The starting design was a 70-residue helical minibinder that laid its first two helices against the protein component of ribonuclease P from Bacteroidota.

Target: MWIEKTIPIKMNKVSTLNRLKGKELIDALFRKGTVRRSKHLLLKVLEAKESETVLYVGVSVPKRNFKRAVDRNKIKRQLRIALKNAEENIPFSGACMLIYTGRKHPLTSELVEGVKELFGQSNSVD

Starting binder: QSEAEKILEEFVDFFMAYAEIFGDPSDEEIRSFLRDFLENDYGLNDYGDYLSKEEFEEYFEEAKKIKENY

The predicted pose of the binder on its target:
């Protein structure tokens, strides 16, 4: 039977990245978002409705693992580079927070691999 | 390290990222976010049936200890 919708709305690009801002959005992310995990990375994700095309992204490096701001800022920059490298693979829009949980300075290539893994996961509800 | 401690370390990491943007939270804010986190990320969603108030406060106190050592 052909009556079912076989003509998709044209959605031929992945979401674009923007900086996570705004208390309401960040509150919603932390209260309603779901967690994805990979080696040394945590990602909290709040998916937006499919009409949205932007992913708002925050990055964080825990002070408990890196006491000096210069070290945290270097790793945050590496995280942003990794997100940019994975931009073509972002399968959702909305808001997310990416946290580096390792205790040693990472290679940017390791972060790129981890971020791509996180974007490929489904939401965890178990 | 217990499963509860692992859960609470994740909570604190996310919550401290929030606090970096908005400043140190009140205890009420910590409790509010912790309740939602346990419910949404771990299915601990009925504090009357699954967690007593006393058990929730134990999670809260442990989260504060982890934050204190952050």
């Amino acid at each position: 039977m052909w009556i079912e919708k076989t003509i998709p709305i044209k959605m031929n690009k992945v979401s674009t990245l923007n900086r996570l801002k705004g208390k309401e959005l960040i509150d919603a992310l932390f209260r309603k978002g779901t967690v994805r995990r990979s080696k040394h990375l945590l990602l909290k994700v709040l998916e937006a409705k499919e009409s949205e095309t932007v992913l708002y992204v925050g990055v964080s490096v825990p002070k408990r693992n890196f006491k000096r701001a210069v070290d945290r800022n270097k790793i945050k920059r590496q995280l942003r580079i990794a997100l940019k490298n994975a931009e073509e693979n972002i399968p959702f829009s909305g808001a997310c927070m990416l946290i580096y949980t390792g205790r040693k300075h990472p290679l940017t290539s390791e972060l790129v691999e981890g971020v791509k893994e996180l974007f490929g996961q489904s939401n965890s509800v178990d | 390290q217990s499963e509860a401690e692992k859960i609470l370390e994740e909570f604190v990491d996310f919550f401290m990222a929030y606090a970096e943007i908005f400043g140190d939270p009140s205890d009420e804010e910590i409790r509010s976010f912790l309740r939602d986190f346990l419910e949404n990320d771990y299915g601990l969603n009925d504090y009357g049936d699954y967690l007593s108030k006393e058990e929730f406060e134990e999670y809260f106190e442990e989260a504060k200890k982890i934050k204190e050592n952050y």

Everything here, structures and binding effects alike, came from prediction rather than measurement.

From binder helix 1, Phe14 rested on a strand surface that included target Val35, Leu42 and Ile99, while Tyr18, Ile21 and Phe22 covered the target helix bearing Ile26. Binder helix 2 ran past target Arg31 and Val35. Around these contacts, the binder's acidic side chains paired with target arginines and lysines.

The first mutant was F22K/N40R/D41N. Binder Phe22 had packed on target Lys23 and Ile26, Asn40 had hydrogen-bonded to the target Arg31 backbone, and Asp41 had held target Val35 and Lys44. Engineered into the starting design, these edits were predicted to preserve binding, and were not kept. Binder Lys22 traded Ile26 for a salt bridge to target Asp27, Arg40 reached the target Lys32 backbone, and Asn41 lost the Lys44 salt bridge. Gains and losses may have cancelled.

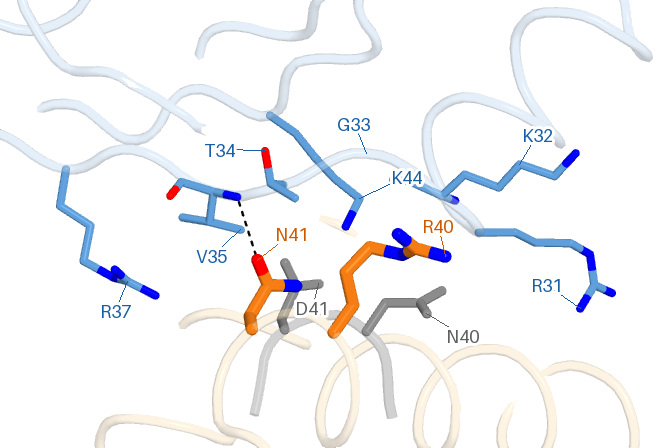
D41N and N40R near target Arg31, Lys32, Val35 and Lys44, with old side chains gray, new ones orange and target residues blue. Each close-up shows one of several predicted models, with close polar atoms joined by dashes; the text follows the consensus of the predictions, so the two can differ.

E20Q/D41L removed two binder carboxylates, which had paired with target Lys76 and Lys44, respectively. The predicted effect was strongly unfavorable for binding. No reliable bound structure emerged. Losing both charges against a basic surface probably hurt, and leucine could not supply the hydrogen bonding that asparagine had offered at position 41.

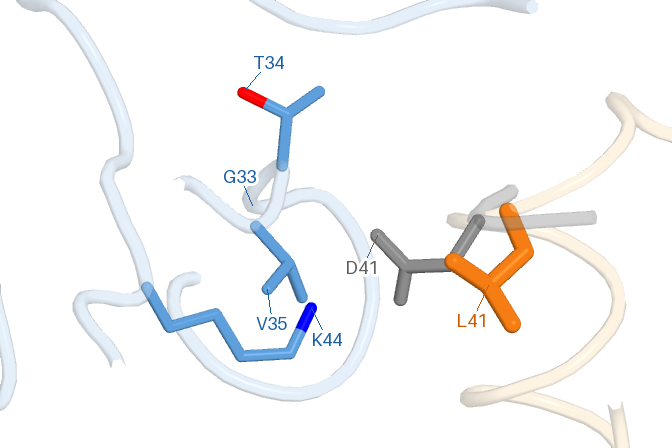
D41L overlaid on the starting pose, near target Val35 and Lys44.

F14Y/Y18N/D41Y changed binder Phe14 on the strand surface, Tyr18 against target Lys23, Ile26, Asp27 and Phe30, and Asp41 beside target Lys44. Following these edits, the binder was expected to bind far less tightly. Its placement was uncertain, but a hydroxyl on a greasy surface, a lost ring and a bulky replacement for aspartate were all plausible costs.

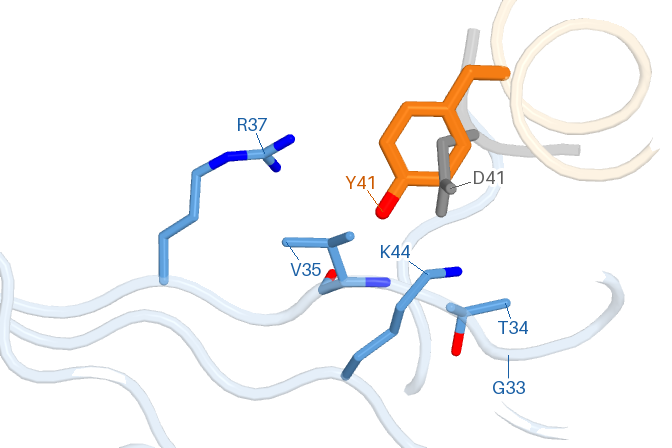
D41Y overlaid on the starting pose, near target Val35, Arg37 and Lys44.

In F14L/M16E, binder Phe14 on the strands was edited along with Met16, which had no steady target contact. Judged against the start, the mutant's predicted hold was firmer, and it became the working design. Leu14 kept target Lys44 and Ile99, while Glu16 packed on target Pro62 and hydrogen-bonded to the Lys63 backbone. Recruiting this basic loop may have driven the gain, though neither edit was tested alone.

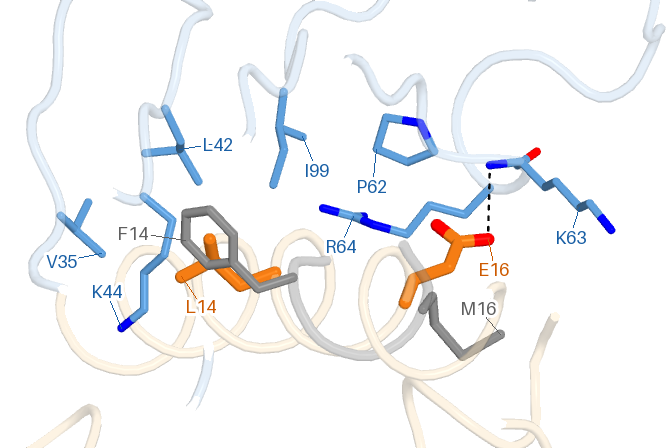
F14L and M16E with target Lys44, Ile99 and the Pro62–Arg64 loop.

V12A/D13S/P25L came next. Binder Val12 had grazed target Arg64, Asp13 had salt-bridged to it and packed on target Pro62 and Thr101, and Pro25 had made no lasting contact. The model indicated improved binding, and all three edits were carried forward. Ala12 packed on Arg64, Ser13 hydrogen-bonded to it, and Leu25 stayed off the target. Smaller side chains perhaps let the helix settle against the loop, offsetting the lost salt bridge.

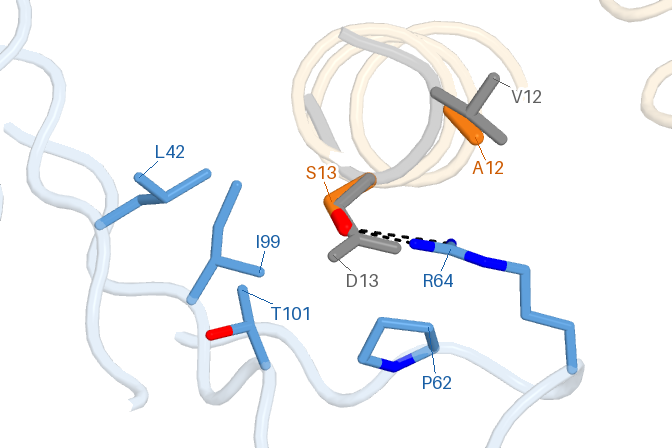
D13S and V12A near target Pro62, Arg64 and Thr101.

A17H/Y18E/Y70W altered binder Ala17, which lay on target Phe30; Tyr18, which touched target Asp27, Phe30 and Arg31; and Tyr70, which brushed target Lys63. Built into the working design, the edits were predicted to loosen binding greatly. The model found no convincing pose. Histidine may have crowded Phe30, and glutamate would have put a negative charge beside Asp27.

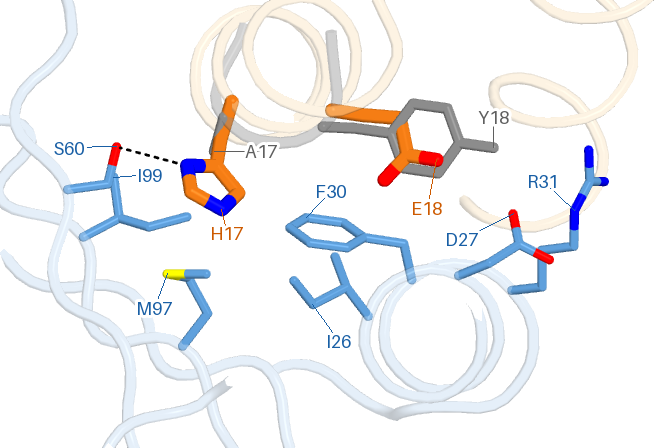
Y18E and A17H near target Asp27, Phe30 and Arg31.

In D36N/Y42W/D49E, binder Asp36 had formed a salt bridge with target Arg31, Tyr42 had skimmed target Arg37, and Asp49 had lain off the interface. The computed effect was favorable for binding, making this the working design. Asn36 packed on Arg31 and hydrogen-bonded to its backbone, and binder Leu14 gained target Phe30. Trp42 and Glu49 added no notable contact. A backbone bond may have positioned helix 2 better than a salt bridge to a flexible side chain.

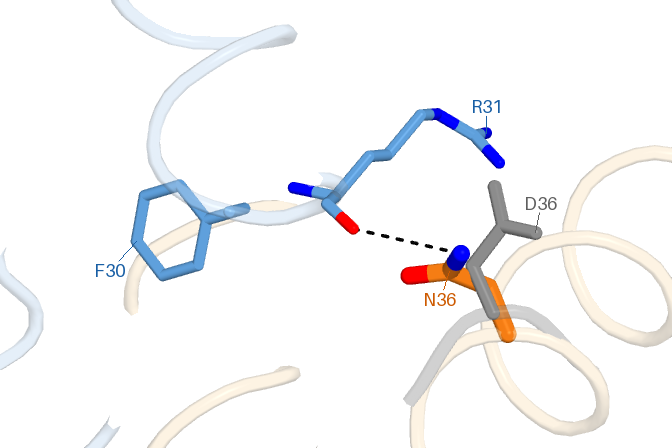
D36N beside target Phe30 and Arg31.

E10Q/L14F/Y18D involved binder Glu10, paired with target Arg37; Leu14, on target Phe30, Leu42, Lys44 and Ile99; and Tyr18, on target Asp27 and Phe30. With these edits, much weaker binding was expected. No dependable pose was obtained. Phenylalanine had been tolerated at position 14 earlier, so the neutralized Glu10 and an aspartate facing Asp27 were likelier causes.

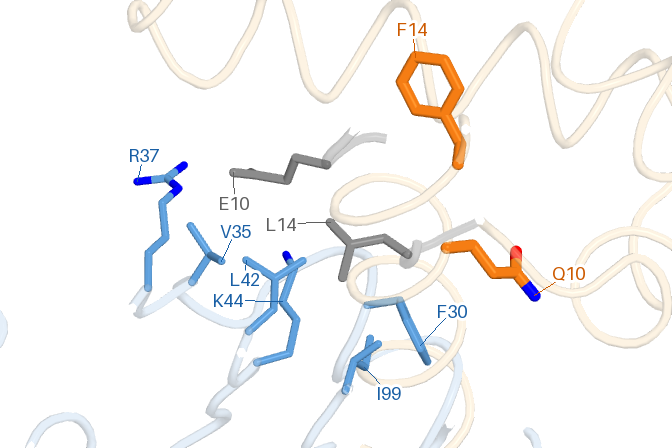
L14F and E10Q overlaid on the working design's pose, near target Phe30, Arg37, Leu42 and Ile99.

E10D/S13G/E54K shortened binder Glu10 at target Arg37, trimmed Ser13, then only lightly touching the target, and reversed the charge of noncontacting Glu54. Against the working design, the predicted hold was far looser. Yet Asp10 kept the salt bridge, Gly13 still grazed the target and Lys54 touched nothing on it, so contacts explained little. Glycine may have destabilized helix 1.

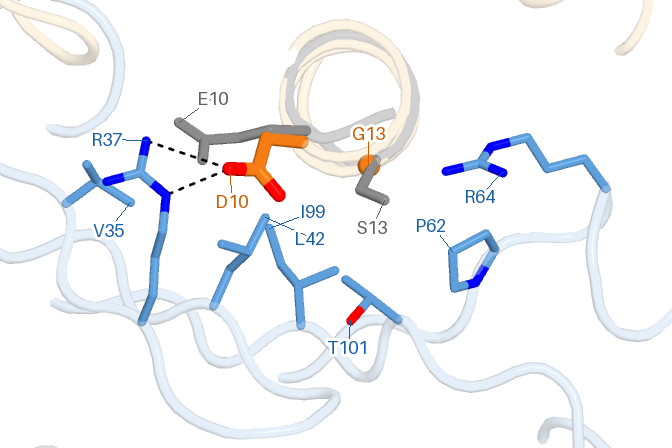
E10D and S13G near target Arg37, Leu42, Arg64 and Ile99.

A12V/N36D/W42Y restored three starting residues, where binder Ala12 had touched target Arg64, Asn36 had bonded to the target Arg31 backbone, and Trp42 had barely reached target Arg37. The model pointed to impaired binding. Val12 still packed on Arg64, Asp36 regained its salt bridge and Tyr42 hydrogen-bonded to Arg37, but the backbone bond vanished, as did a salt bridge from binder Glu9 to target Arg103. This fitted a preference for Asn36 without isolating it.

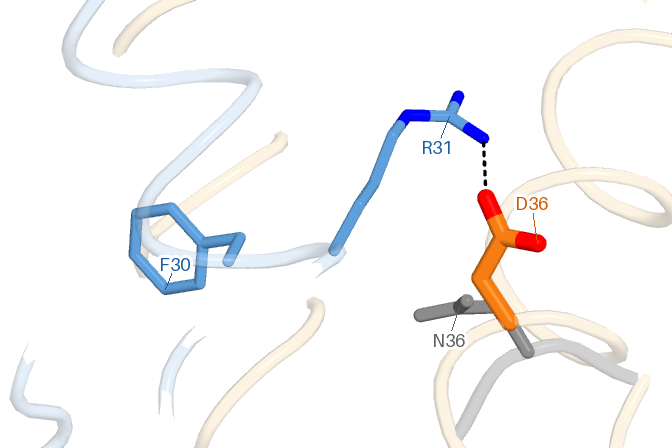
N36D beside target Phe30 and Arg31.

L14I/F22Y/S32H edited binder Leu14 on the strands, Phe22 on target Lys23, Ile26 and Asp27, and Ser32, which hydrogen-bonded to target Arg31. Introduced into the working design, these changes were predicted to loosen binding sharply. Tyr22 added hydrogen bonds to Lys23 and Asp27, but Ile14 lost target Lys44, and both His32 and binder Asn36 let go of Arg31. Releasing that arginine probably outweighed the new bonds.

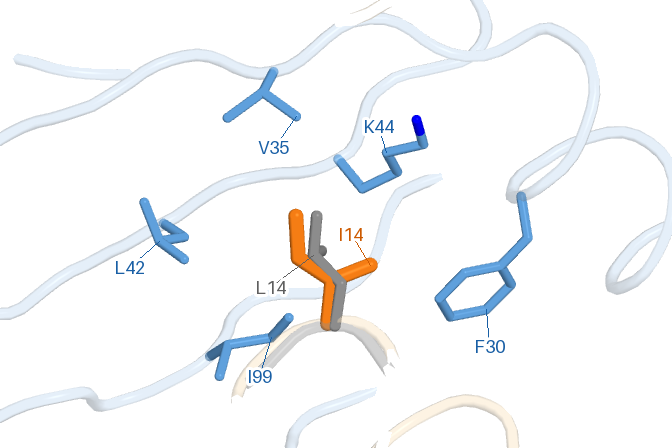
L14I among target Phe30, Leu42, Lys44 and Ile99.

A17E/D41N replaced binder Ala17, on target Phe30, and Asp41, on target Val35, Arg37 and Lys44. The modelled effect was unfavorable for binding. Glu17 reached target Ser60, Asn41 held Lys44 by a hydrogen bond instead of a salt bridge, and binder Asn36 lost target Arg31. Since D41N had appeared in a neutral mutant, the larger, charged residue against Phe30 was the stronger suspect.

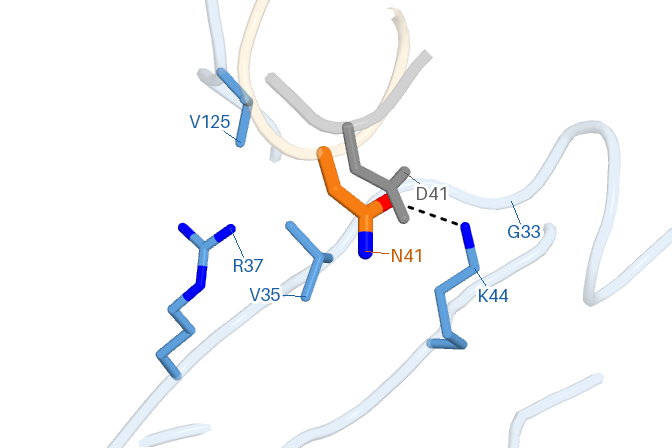
D41N near target Val35, Arg37 and Lys44.

Y18Q/F22Y/D41W changed the two binder rings flanking target Asp27, along with the aspartate paired with target Lys44. After these edits, the binder was expected to bind far less tightly. It could not be placed with confidence. Glutamine presumably covered target Phe30 poorly, and tryptophan brought bulk to a site that had accepted small polar residues.

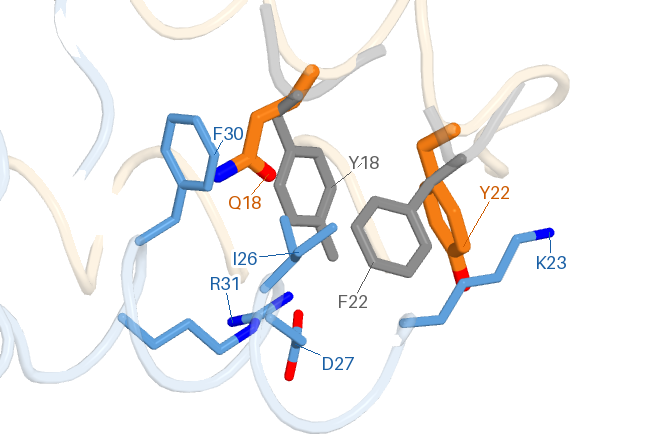
F22Y and Y18Q overlaid on the working design's pose, near target Lys23, Ile26, Asp27 and Phe30.

E10I/L14D/F22E altered binder Glu10 at target Arg37, Leu14 near target Leu42 and Ile99, and Phe22 by target Ile26 and Asp27. Compared with the working design, the computed hold was much looser. No trustworthy pose resulted, plausibly because a salt-bridging residue had become greasy while two packing residues had become charged.

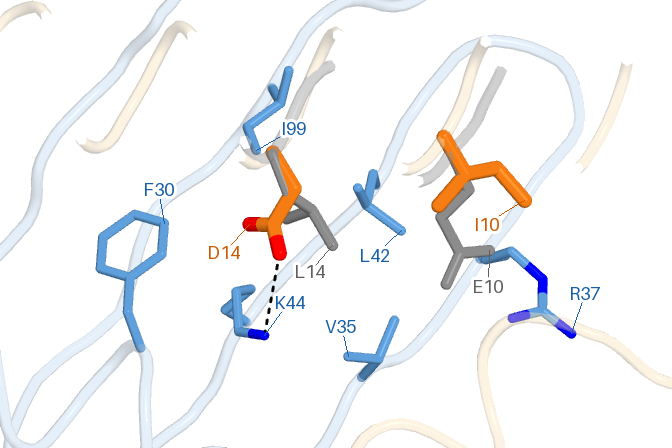
L14D and E10I near target Phe30, Arg37, Leu42 and Ile99.

R35K/G48K/A63G changed three binder residues that had no steady contact with the target. The model indicated improved binding, and this became the working design. The new residues also stayed clear, although binder Ala17 gained target Ile99 and Glu20 regained its salt bridge to target Lys76. Any benefit was presumably indirect, and the contacts did not reveal which edit caused it.

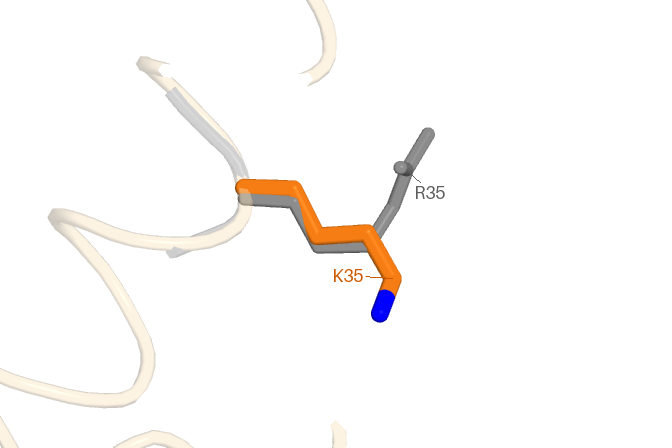
R35K, with no target residue close enough to be drawn.

A4R/S52T/E57D likewise changed binder positions away from the interface. Placed in the working design, the edits were predicted to leave binding about the same, and were not kept. None of the new side chains engaged the target, which probably explained the lack of effect.

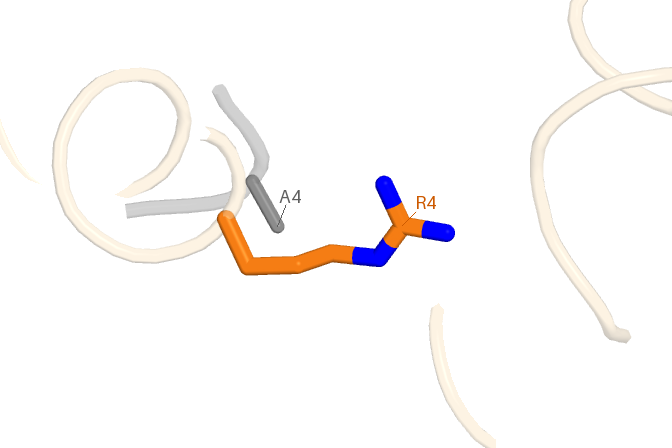
A4R, with no target residue near enough to be shown.

The best design overall therefore combined F14L/M16E, V12A/D13S/P25L, D36N/Y42W/D49E and R35K/G48K/A63G. Its interface was confidently modelled, and its predicted binding was far better than that of the start.

Final binder: QSEAEKILEEFASLFEAYAEIFGDLSDEEIRSFLKNFLENDWGLNDYKEYLSKEEFEEYFEEGKKIKENY

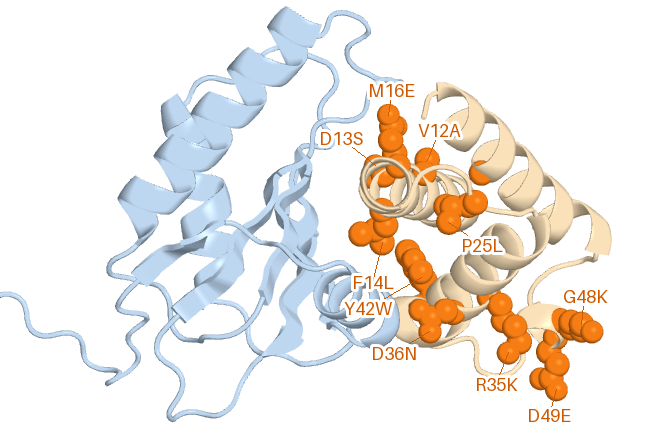
The final complex, with the target pale blue, the binder pale orange and side chains that differ from the start as orange spheres.

Although edits always came in groups, the predictions favored a consistent picture: a hydrophobic center with a polar rim. At the center, they favored binder Leu14 on target Phe30, Leu42 and Ile99, a small Ala17 beside it, and Tyr18 covering Phe30 while hydrogen-bonding to target Asp27. Binder Ile21 and Phe22 covered target Ile26, though position 22 also tolerated lysine.

At the rim, they favored acidic binder residues at 10, 16, 20 and 41, facing target Arg37, Arg64, Lys76 and Lys44, respectively. Small Ala12 and Ser13 suited target Arg64, and neutral, polar Ser32 and Asn36 suited target Arg31, so not every arginine called for a carboxylate. The changes to avoid, judging by the mutants predicted to bind worse, were replacing Tyr18 with a smaller polar residue, putting charge at 14, enlarging 17, placing glycine at 13, and installing a large hydrophobic side chain at 41.